The starting design is a nanobody set against a DNA-binding protein from an unclassified Blautia. All structures here are predicted, and every verdict on binding comes from a computed assessment of the interface, with nothing measured.

The target sequence: MSILQRTKGNNLDSDKILLSVKEASELTGISERKLRDLMNESNFKVQIGRRTMIHRKKFERWIDQHTCIF

The starting nanobody: QVQLVESGGGLVQAGGSLRLSCAASGRTDGIFVMGWFRQAPGKERESVAAILGSPSGTHYADSVKGRFTISRDNSKNTVYLQMNSLKPEDTAVYYCAALALSDDYPTELELYWGQGTQVTVSS

Modelled complex:
């Protein structure tokens, strides 16, 4: 069971498909700089013109895959 | 690199309380999850509680729910475990752990451990 499923106290809008980098930073505690580096090597980066966004479901899946030890 | 230093362990009577602290230092801006594990004599190390972000998410082992509370102070990169209603079964070495993004490989995480702090609950 993932920490995100167990921690459903996060108040992010559950209808959002895309997150800003700032929103993802608030969710995880990772700095925006490190998140931007992570996104460049990921399947959850979404580029819309000049805006860089995060695909929420793919990002949550990435989190689940990498936090199982807890 | 991240260094973790635990404090707050000790001897307490059953029903009592302790608060553990874990301070992270070094390159802490990539820390993703912090949490606590424990290992009792003759048992395997087990997850106790974890926190993702601050305070975006927490997890607790079933055996500690309602008694233990994990919290995080982002400005100090410190995680706390408030342990209430302690039982002799909670006796263990408690280890702080942190999962952090690698500086060299952005999609990889590195797992760091503290040296542990002893908690002993007498009946």
């Amino acid at each position: 069971m993932s920490i995100l499923q167990r921690t459903k106290g996060n108040n992010l809008d559950s209808d959002k498909i895309l997150l800003s980098v700032k929103e993802a930073s608030e969710l995880t505690g990772i700095s925006e700089r490190k998140l931007r580096d992570l996104m460049n090597e990921s399947n959850f980066k979404v580029q819309i013109g000049r805006r860089t966004m995060i695909h929420r479901k793919k990002f949550e899946r990435w989190i689940d895959q990498h936090t199982c030890i807890f | 690199q991240v260094q973790l230093v635990e404090s707050g362990g000790g001897l307490v009577q059953a029903g009592g309380s302790l608060r553990l602290s874990c301070a992270a230092s070094g390159r802490t801006d990539g820390i993703f999850v912090m949490g606590w594990f424990r290992q009792a004599p003759g048992k395997e190390r087990e997850s106790v509680a974890a926190i993702l972000g601050s305070p975006s998410g927490t997890h607790y082992a079933d055996s500690v729910k309602g008694r233990f509370t994990i919290s995080r102070d982002n400005s100090k990169n410190t995680v706390y475990l408030q342990m209430n209603s302690l039982k002799p079964e909670d006796t263990a070495v408690y280890y702080c752990a942190a999962l952090a993004l690698s500086d060299d490989y952005p999609t990889e995480l590195e797992l760091y451990w503290g040296q542990g702090t002893q908690v002993t609950v007498s009946s």

Residues are numbered sequentially along each chain, without an antibody scheme. The nanobody's CDR1 lies against the target's Thr28 to Lys34, CDR2 reaches Ile3, Leu4 and Thr28, and CDR3 covers Leu38, Glu41, Trp62 and His66. Framework and loop residues surround the target's last residue, Phe70. Each mutant is made from the baseline, the best design so far, and compared with it.

## Positions 30 and 101

What is expected of tyrosine in place of Gly30 and alanine in place of Leu101? Gly30 in CDR1 grazes the target's Ile30 and Lys34, while Leu101 in CDR3 packs against its Ile30, Leu38 and Trp62.

Binding is likely much impaired, and no reliable pose emerges. Alanine may leave a hydrophobic patch uncovered, or tyrosine may crowd the interface.

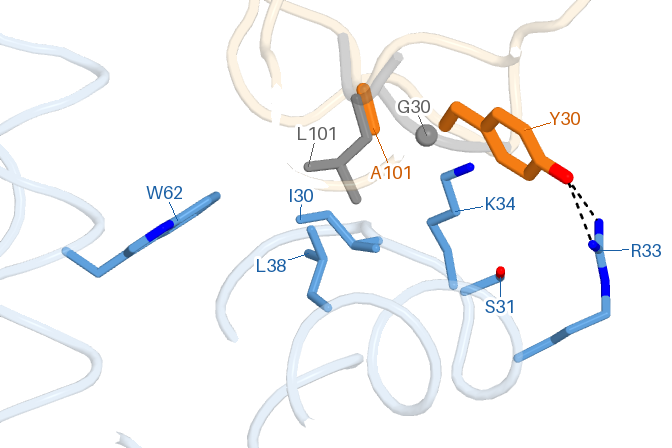
Alanine for Leu101 and tyrosine for Gly30 near target Ile30, Lys34, Leu38 and Trp62, with old side chains gray, new ones orange and target residues blue. In every panel, a dashed line is a polar contact in that particular model; the discussion ignores those that don't recur across predictions.

## Positions 33 and 35

Does threonine in place of both Val33 and Gly35 weaken binding? In CDR1, Val33 rests on the target's Thr67 and Phe70, and Gly35 just brushes Phe70.

Yes, the prediction is far worse, with no trustworthy pose. Added polarity and bulk may suit the space around Phe70 poorly.

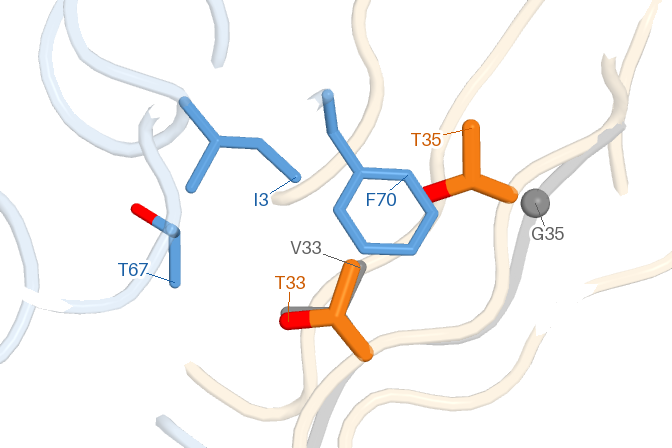
Threonines at 33 and 35, overlaid on the earlier pose, near target Thr67 and Phe70.

## Positions 52 and 109

Suppose methionine stood in place of Leu52 and proline in place of Leu109: would this be a poorer binder? Leu52 in CDR2 meets the target's Ile3, Leu4 and Thr28, and Leu109 in CDR3 meets its His66.

No, a better one is predicted, and it becomes the baseline. Met52 additionally reaches the target's Ile63, and Pro109 adds Trp62. Both plausibly extend the nonpolar packing, and binder Ser54 gains a backbone hydrogen bond to target Glu26.

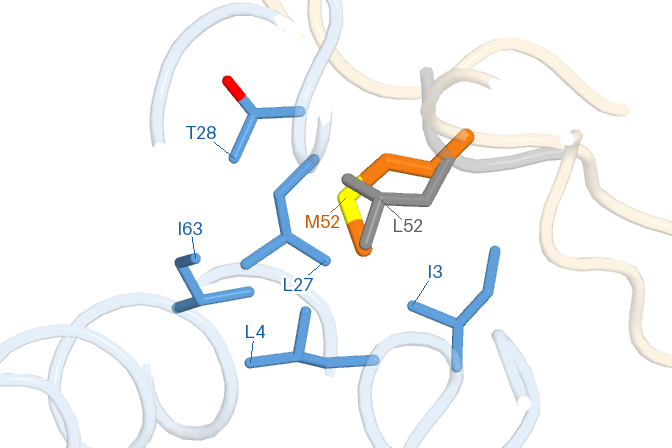
Methionine for Leu52 among target Ile3, Leu4, Thr28 and Ile63.

## Positions 32 and 99

How would affinity compare with tyrosine in place of Phe32 and serine in place of Leu99? Phe32 in CDR1 sits among the target's Thr28, Ile30, Trp62 and Thr67, and Leu99 in CDR3 covers its Thr67 and Phe70.

Predicted affinity is lower. Tyr32 hydrogen-bonds to the target's His66 backbone but leaves Thr28 and Trp62, while Ser99 hardly reaches Phe70. The new bond apparently cannot repay the lost packing.

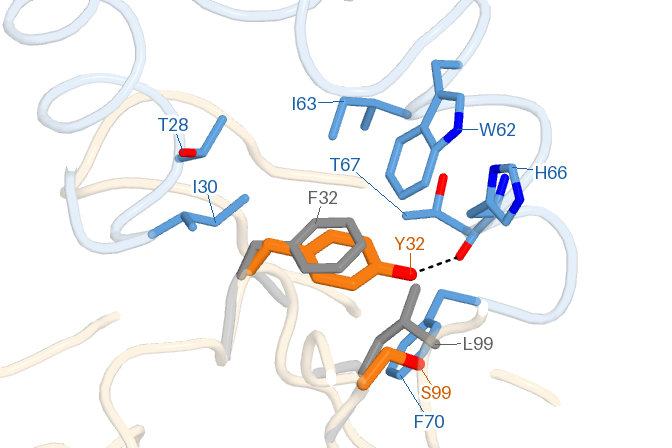
Tyrosine for Phe32 and serine for Leu99 near target Trp62, His66, Thr67 and Phe70.

## Positions 29 and 52

What do glutamine in place of Asp29 and valine in place of Met52 do to affinity? Asp29 in CDR1 forms salt bridges with the target's Arg33 and Lys34 and a backbone bond with Ser31. Met52 spans the target's Ile3, Leu4, Thr28 and Ile63.

They sharply reduce it in the model, and the pose shifts. Neutral Gln29 loses those bonds and the shorter Val52 misses Ile63, so lost charge and lost reach may both matter.

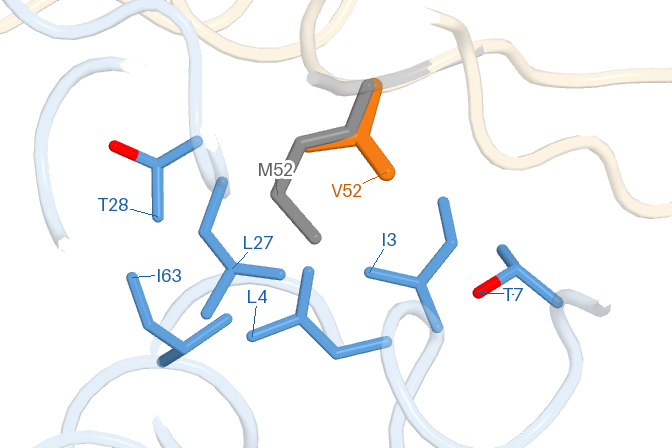
Valine for Met52 near target Ile3, Leu4, Thr28 and Ile63.

## Positions 57 and 107

What is the outlook for lysine in place of Gly57 and tryptophan in place of Thr107? Gly57 in CDR2 skims the target's Ile3, Arg6 and Thr7, and Thr107 in CDR3 lies on its Leu38 and Glu41.

Binding is likely comparable, and the baseline stays. Lys57 only grazes the target's Leu27, and Trp107 keeps just Glu41. The extra bulk seems to find little to grip.

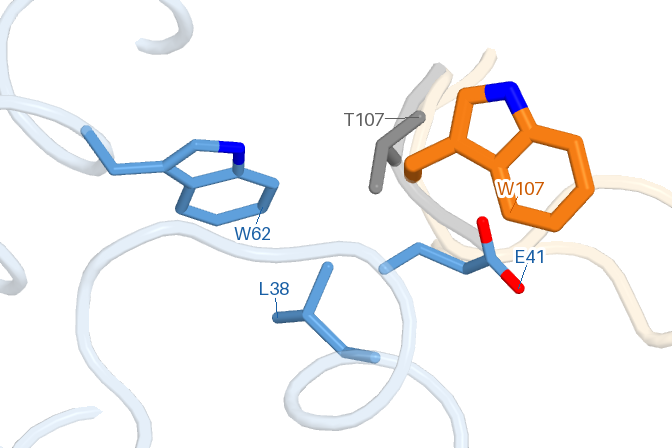
Tryptophan for Thr107 beside target Leu38, Glu41 and Trp62.

## Positions 53, 57 and 99

Do histidine in place of Gly53, serine in place of Gly57 and aspartate in place of Leu99 weaken binding? The CDR2 glycines lightly touch the target, Gly53 along Glu26 to Gly29, while Leu99 covers its Thr67 and Phe70.

Yes, greatly, by prediction. His53 meets the target's Thr28 and Ser57 makes no lasting contact. Asp99 hydrogen-bonds to the target's Thr67 and Cys68 backbone but leaves Phe70, as does binder Phe37. A charge probably disturbs this hydrophobic cluster.

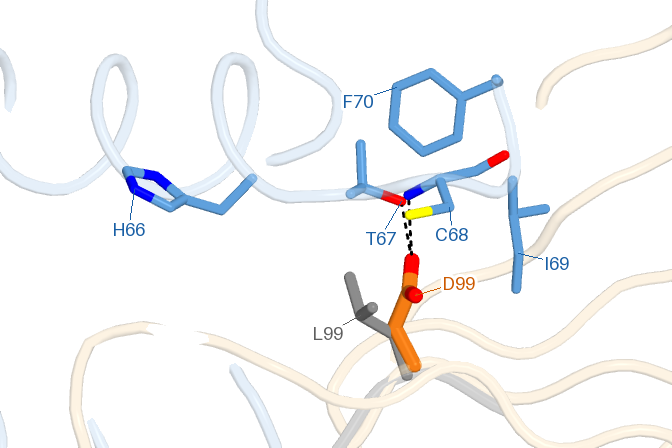
Aspartate for Leu99 beside target His66 to Phe70.

## Positions 57 and 107 again

Would leucine in place of Gly57 and glycine in place of Thr107 make a poorer binder? Gly57 has only glancing target contacts, whereas Thr107 packs against the target's Leu38 and Glu41.

No, the model favors this mutant, which becomes the baseline. Leu57 packs against the target's Ile3 and Thr7. Gly107 makes little contact, but neighboring Pro106 gains target Leu38. Leucine may add useful nonpolar surface while glycine lets CDR3 settle.

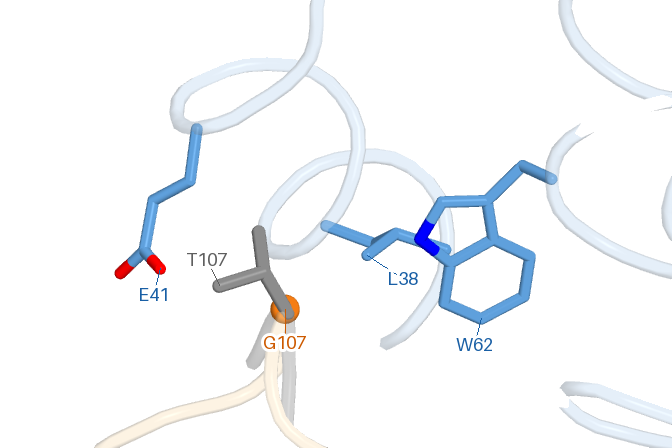
Glycine for Thr107 near target Leu38, Glu41 and Trp62.

## Positions 32, 52 and 109

Imagine isoleucine in place of Phe32 and leucine in place of both Met52 and Pro109: how would affinity compare? Phe32 and Met52 flank the target's Thr28, reaching Trp62 and Ile63 respectively, and Pro109 lies on its Trp62 and His66.

Computed affinity is far lower. Leu109 keeps proline's partners, but Ile32 retains only target Ile30 and Leu52 only Ile3. Thinner packing in the middle of the site is the likely cause.

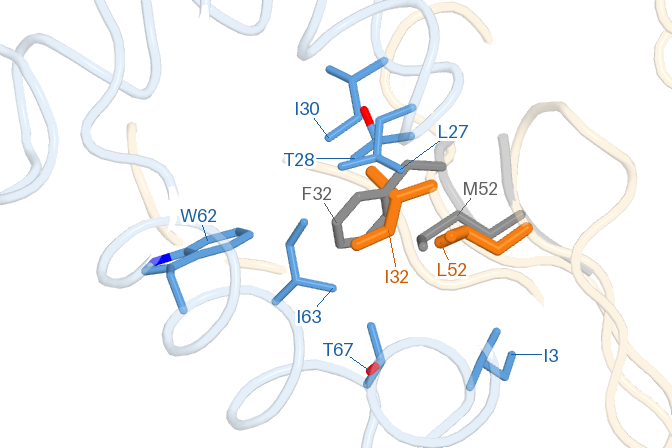
Isoleucine for Phe32 and leucine for Met52 near target Ile3, Thr28, Ile30 and Trp62.

## Positions 32 and 52

What happens to affinity with leucine in place of Phe32 and tryptophan in place of Met52? Phe32 touches the target's Thr28, Ile30, Trp62 and Thr67, and Met52 its Ile3, Leu4, Thr28 and Ile63.

It is predicted to stay about level, so neither mutation is kept. Leu32 preserves all but Thr28, while Trp52 trades methionine's partners for target Arg6. New bonds from binder Asp29 to target Ser31 may compensate, though the contacts do not fully explain the tie.

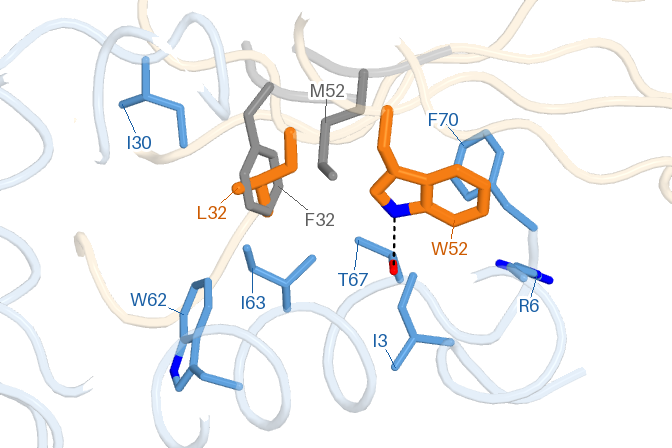
Leucine for Phe32 and tryptophan for Met52 near target Arg6, Ile30, Trp62 and Thr67.

## Positions 99 and 106

What is expected of alanine in place of both Leu99 and Pro106? These CDR3 residues cover the target's His66, Thr67 and Phe70, and its Asp37, Leu38 and Glu41, respectively.

Binding is likely much impaired. Ala99 scarcely touches Phe70 and Ala106 has no stable partner. Methyl groups seem too small here, and losing proline may also loosen the loop.

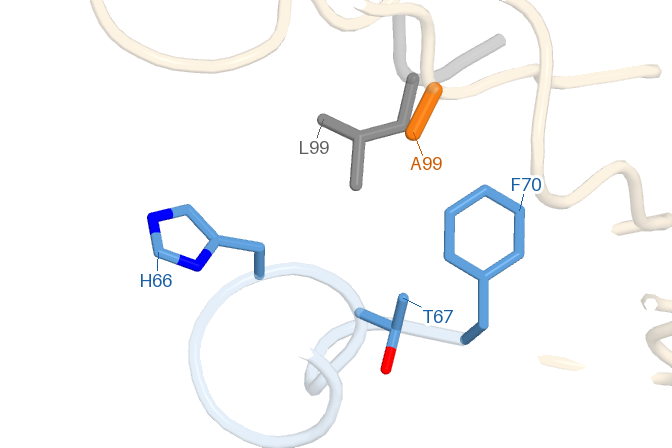
Alanine for Leu99 near target His66, Thr67 and Phe70.

## Positions 59, 99 and 103

Do asparagine in place of His59, tyrosine in place of Leu99 and asparagine in place of Asp103 weaken binding? His59 in CDR2 packs against the target's Met1, Ile3 and Arg6 and bonds to the Met1 and Phe70 backbones. Leu99 covers target His66, Thr67 and Phe70, and Asp103 in CDR3 forms a salt bridge with target Lys34.

Yes, the prediction is worse. Asn59 keeps only Ile3 and the Met1 bond, Tyr99 swaps Thr67 for Ile69, and Asn103 reduces the salt bridge to a hydrogen bond. Any of these could contribute.

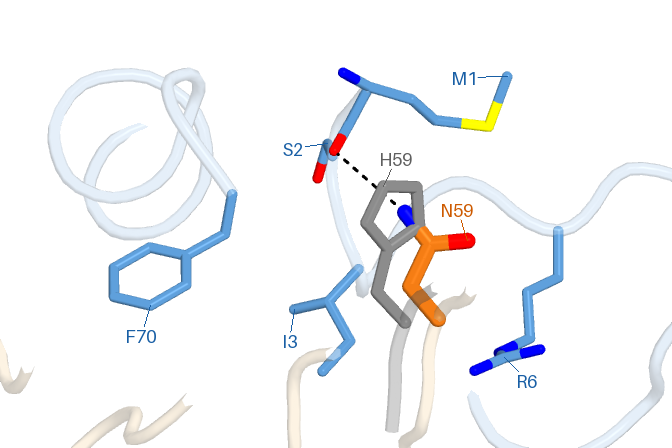
Asparagine for His59 near target Met1, Ile3, Arg6 and Phe70.

## Positions 52, 101 and 103

Suppose glutamine stood in place of Met52, tyrosine in place of Leu101 and tryptophan in place of Asp103: would the binder be poorer? Met52 and Leu101 fill hydrophobic patches around the target's Ile3 and Ile30, and Asp103 pairs with its Lys34.

Yes, far poorer by prediction, with no dependable pose. The mutant adds polarity and bulk at nonpolar sites and removes a charge, so the cause cannot be singled out.

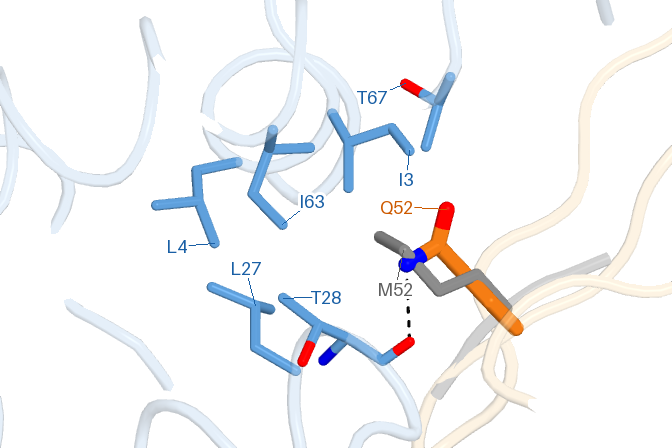
Glutamine for Met52 near target Ile3, Leu4, Thr28 and Ile63.

## Positions 31, 54 and 107

How would affinity compare with valine in place of Ile31, histidine in place of Ser54 and methionine in place of Gly107? Ile31 in CDR1 brushes the target's Gly29, Ser54 in CDR2 shares a backbone bond with its Glu26, and Gly107 hovers near its Leu38 and Trp62.

Predicted affinity is higher, making this the baseline. Val31 remains peripheral, while His54 packs against target Leu27 and bonds to its backbone. Met107 contacts target Leu38, Glu41, Ser42 and Trp62, with a backbone bond to His66. Its flexible chain may fit where the rigid tryptophan did not.

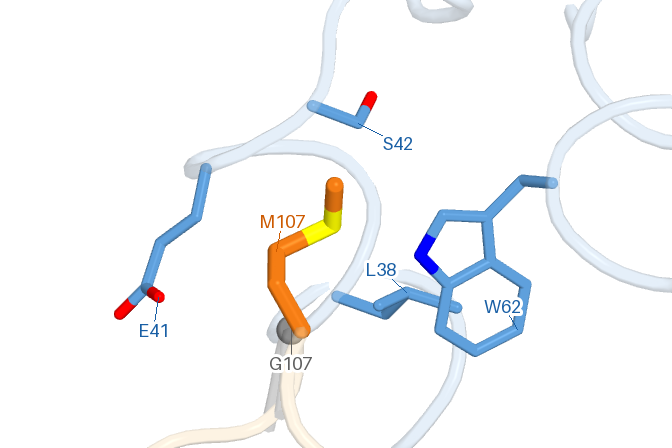
Methionine for Gly107 among target Leu38, Glu41, Ser42 and Trp62.

## Positions 99 and 101

What do glutamine in place of Leu99 and aspartate in place of Leu101 do to affinity? Leu99 lies on the target's His66, Thr67 and Phe70, and Leu101 on its Ile30, Lys34 and Leu38.

They cut predicted affinity steeply, leaving no credible pose. Burying polar groups against these largely nonpolar surfaces is probably costly, even with Lys34 nearby.

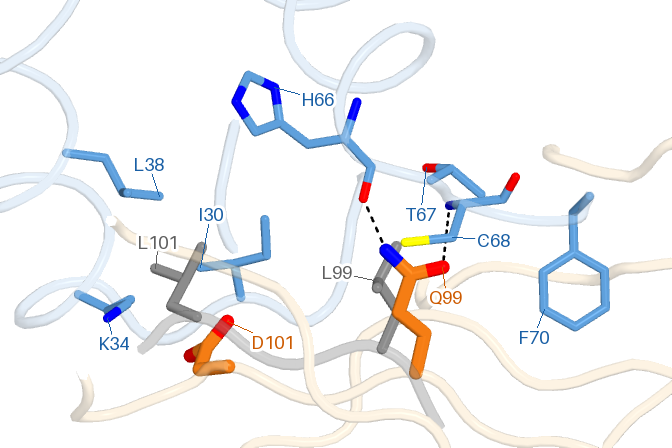
Glutamine for Leu99 and aspartate for Leu101 near target Ile30, Lys34, Leu38 and Phe70.

## Positions 29 and 51

What is the outlook for glycine in place of Asp29 and leucine in place of Ile51? Asp29 bonds to the target's Ser31 and pairs with its Lys34, while Ile51 in CDR2 only skims its Ile3.

Binding is likely impaired. Gly29 keeps just the backbone bond to Ser31. Leu51 stays marginal, but CDR2 loses backbone bonds to target Leu27 and Thr28 while gaining one to Glu26. Both the missing salt bridge and the loop's rearrangement may count.

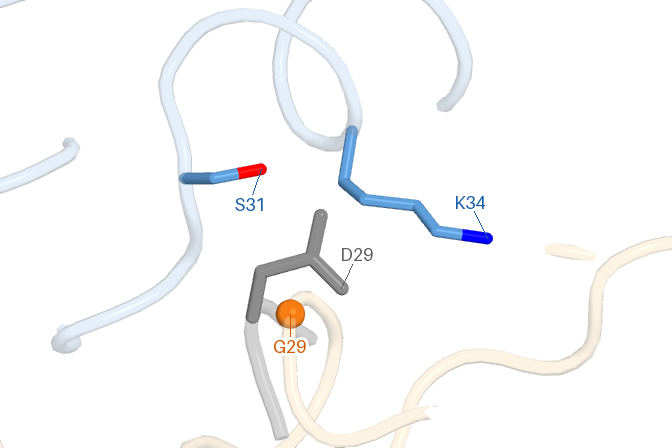
Glycine for Asp29 near target Ser31 and Lys34.

## Positions 50 and 51

Do methionine in place of Ala50 and tyrosine in place of Ile51 weaken binding? Ala50 in CDR2 nestles against the target's Ile3 and Phe70, and Ile51 grazes Ile3.

Yes, severely in the model. Met50 keeps alanine's partners and Tyr51 has no consistent contact, but the backbone bonds to target Leu27 and Thr28 vanish. The larger side chains may push CDR2 out of position.

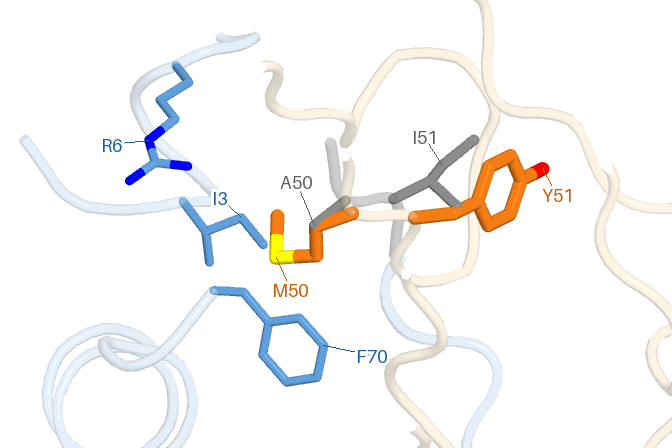
Methionine for Ala50 and tyrosine for Ile51 near target Ile3, Arg6 and Phe70.

## Positions 52, 57 and 107

Would leucine in place of Met52, alanine in place of Leu57 and serine in place of Met107 make a poorer binder? Met52 reaches the target's Thr28 and Ile63, Leu57 its Leu4 and Leu27, and Met107 the patch around its Leu38 and Trp62.

Yes, a poorer one is predicted. Leu52 and Ala57 touch only target Ile3 and Leu4, and Ser107 hydrogen-bonds to Glu41 but abandons Leu38 and Trp62. The lost packing seems to outweigh the polar gains.

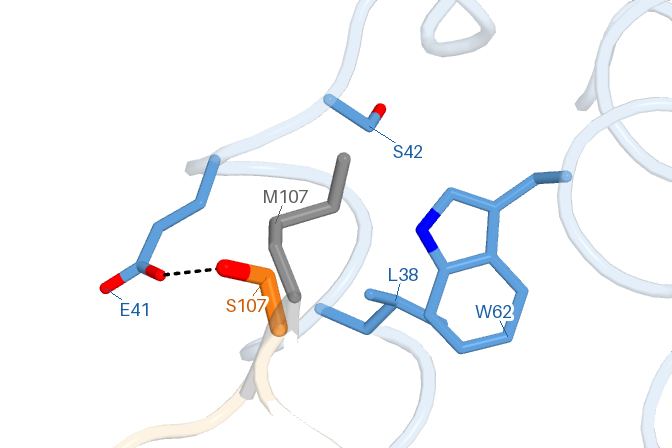
Serine for Met107 near target Leu38, Glu41, Ser42 and Trp62.

## The overall best

The best design carries Val31, Met52, His54, Leu57, Met107 and Pro109. It has a confidently modelled interface and is predicted to bind far better than the start.

Its sequence: QVQLVESGGGLVQAGGSLRLSCAASGRTDGVFVMGWFRQAPGKERESVAAIMGHPSLTHYADSVKGRFTISRDNSKNTVYLQMNSLKPEDTAVYYCAALALSDDYPMEPELYWGQGTQVTVSS

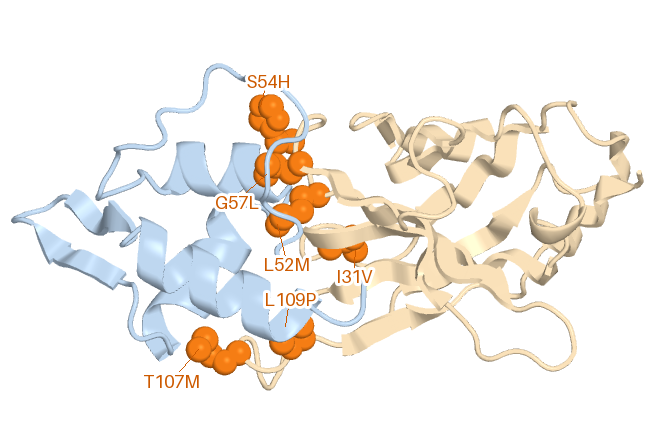
The final complex, with the target pale blue, the binder pale orange and side chains that differ from the start as orange spheres.

What does this target want from a binder? Since mutations came in groups, individual preferences are inferences, but the predictions favor broad hydrophobic coverage. Binder Val33, Phe37, Ala50 and Leu99 enclose the target's Phe70, and Leu101 covers its Ile30 and Leu38. Every mutant replacing either leucine fares worse. Position 32 suits phenylalanine and may tolerate leucine. Flexible methionines at 52 and 107 reach the target's Ile63 and Trp62, supported by Leu57, Pro106 and Pro109.

Around that core, the predictions favor aspartates at 29 and 103 facing the target's Lys34, histidine at 59 near its chain ends, and a CDR2 backbone bonded to its Leu27 and Thr28. They disfavor polar or tiny residues at 99 and 101, added bulk at 50 and 51 together, and trading nonpolar packing for a new hydrogen bond.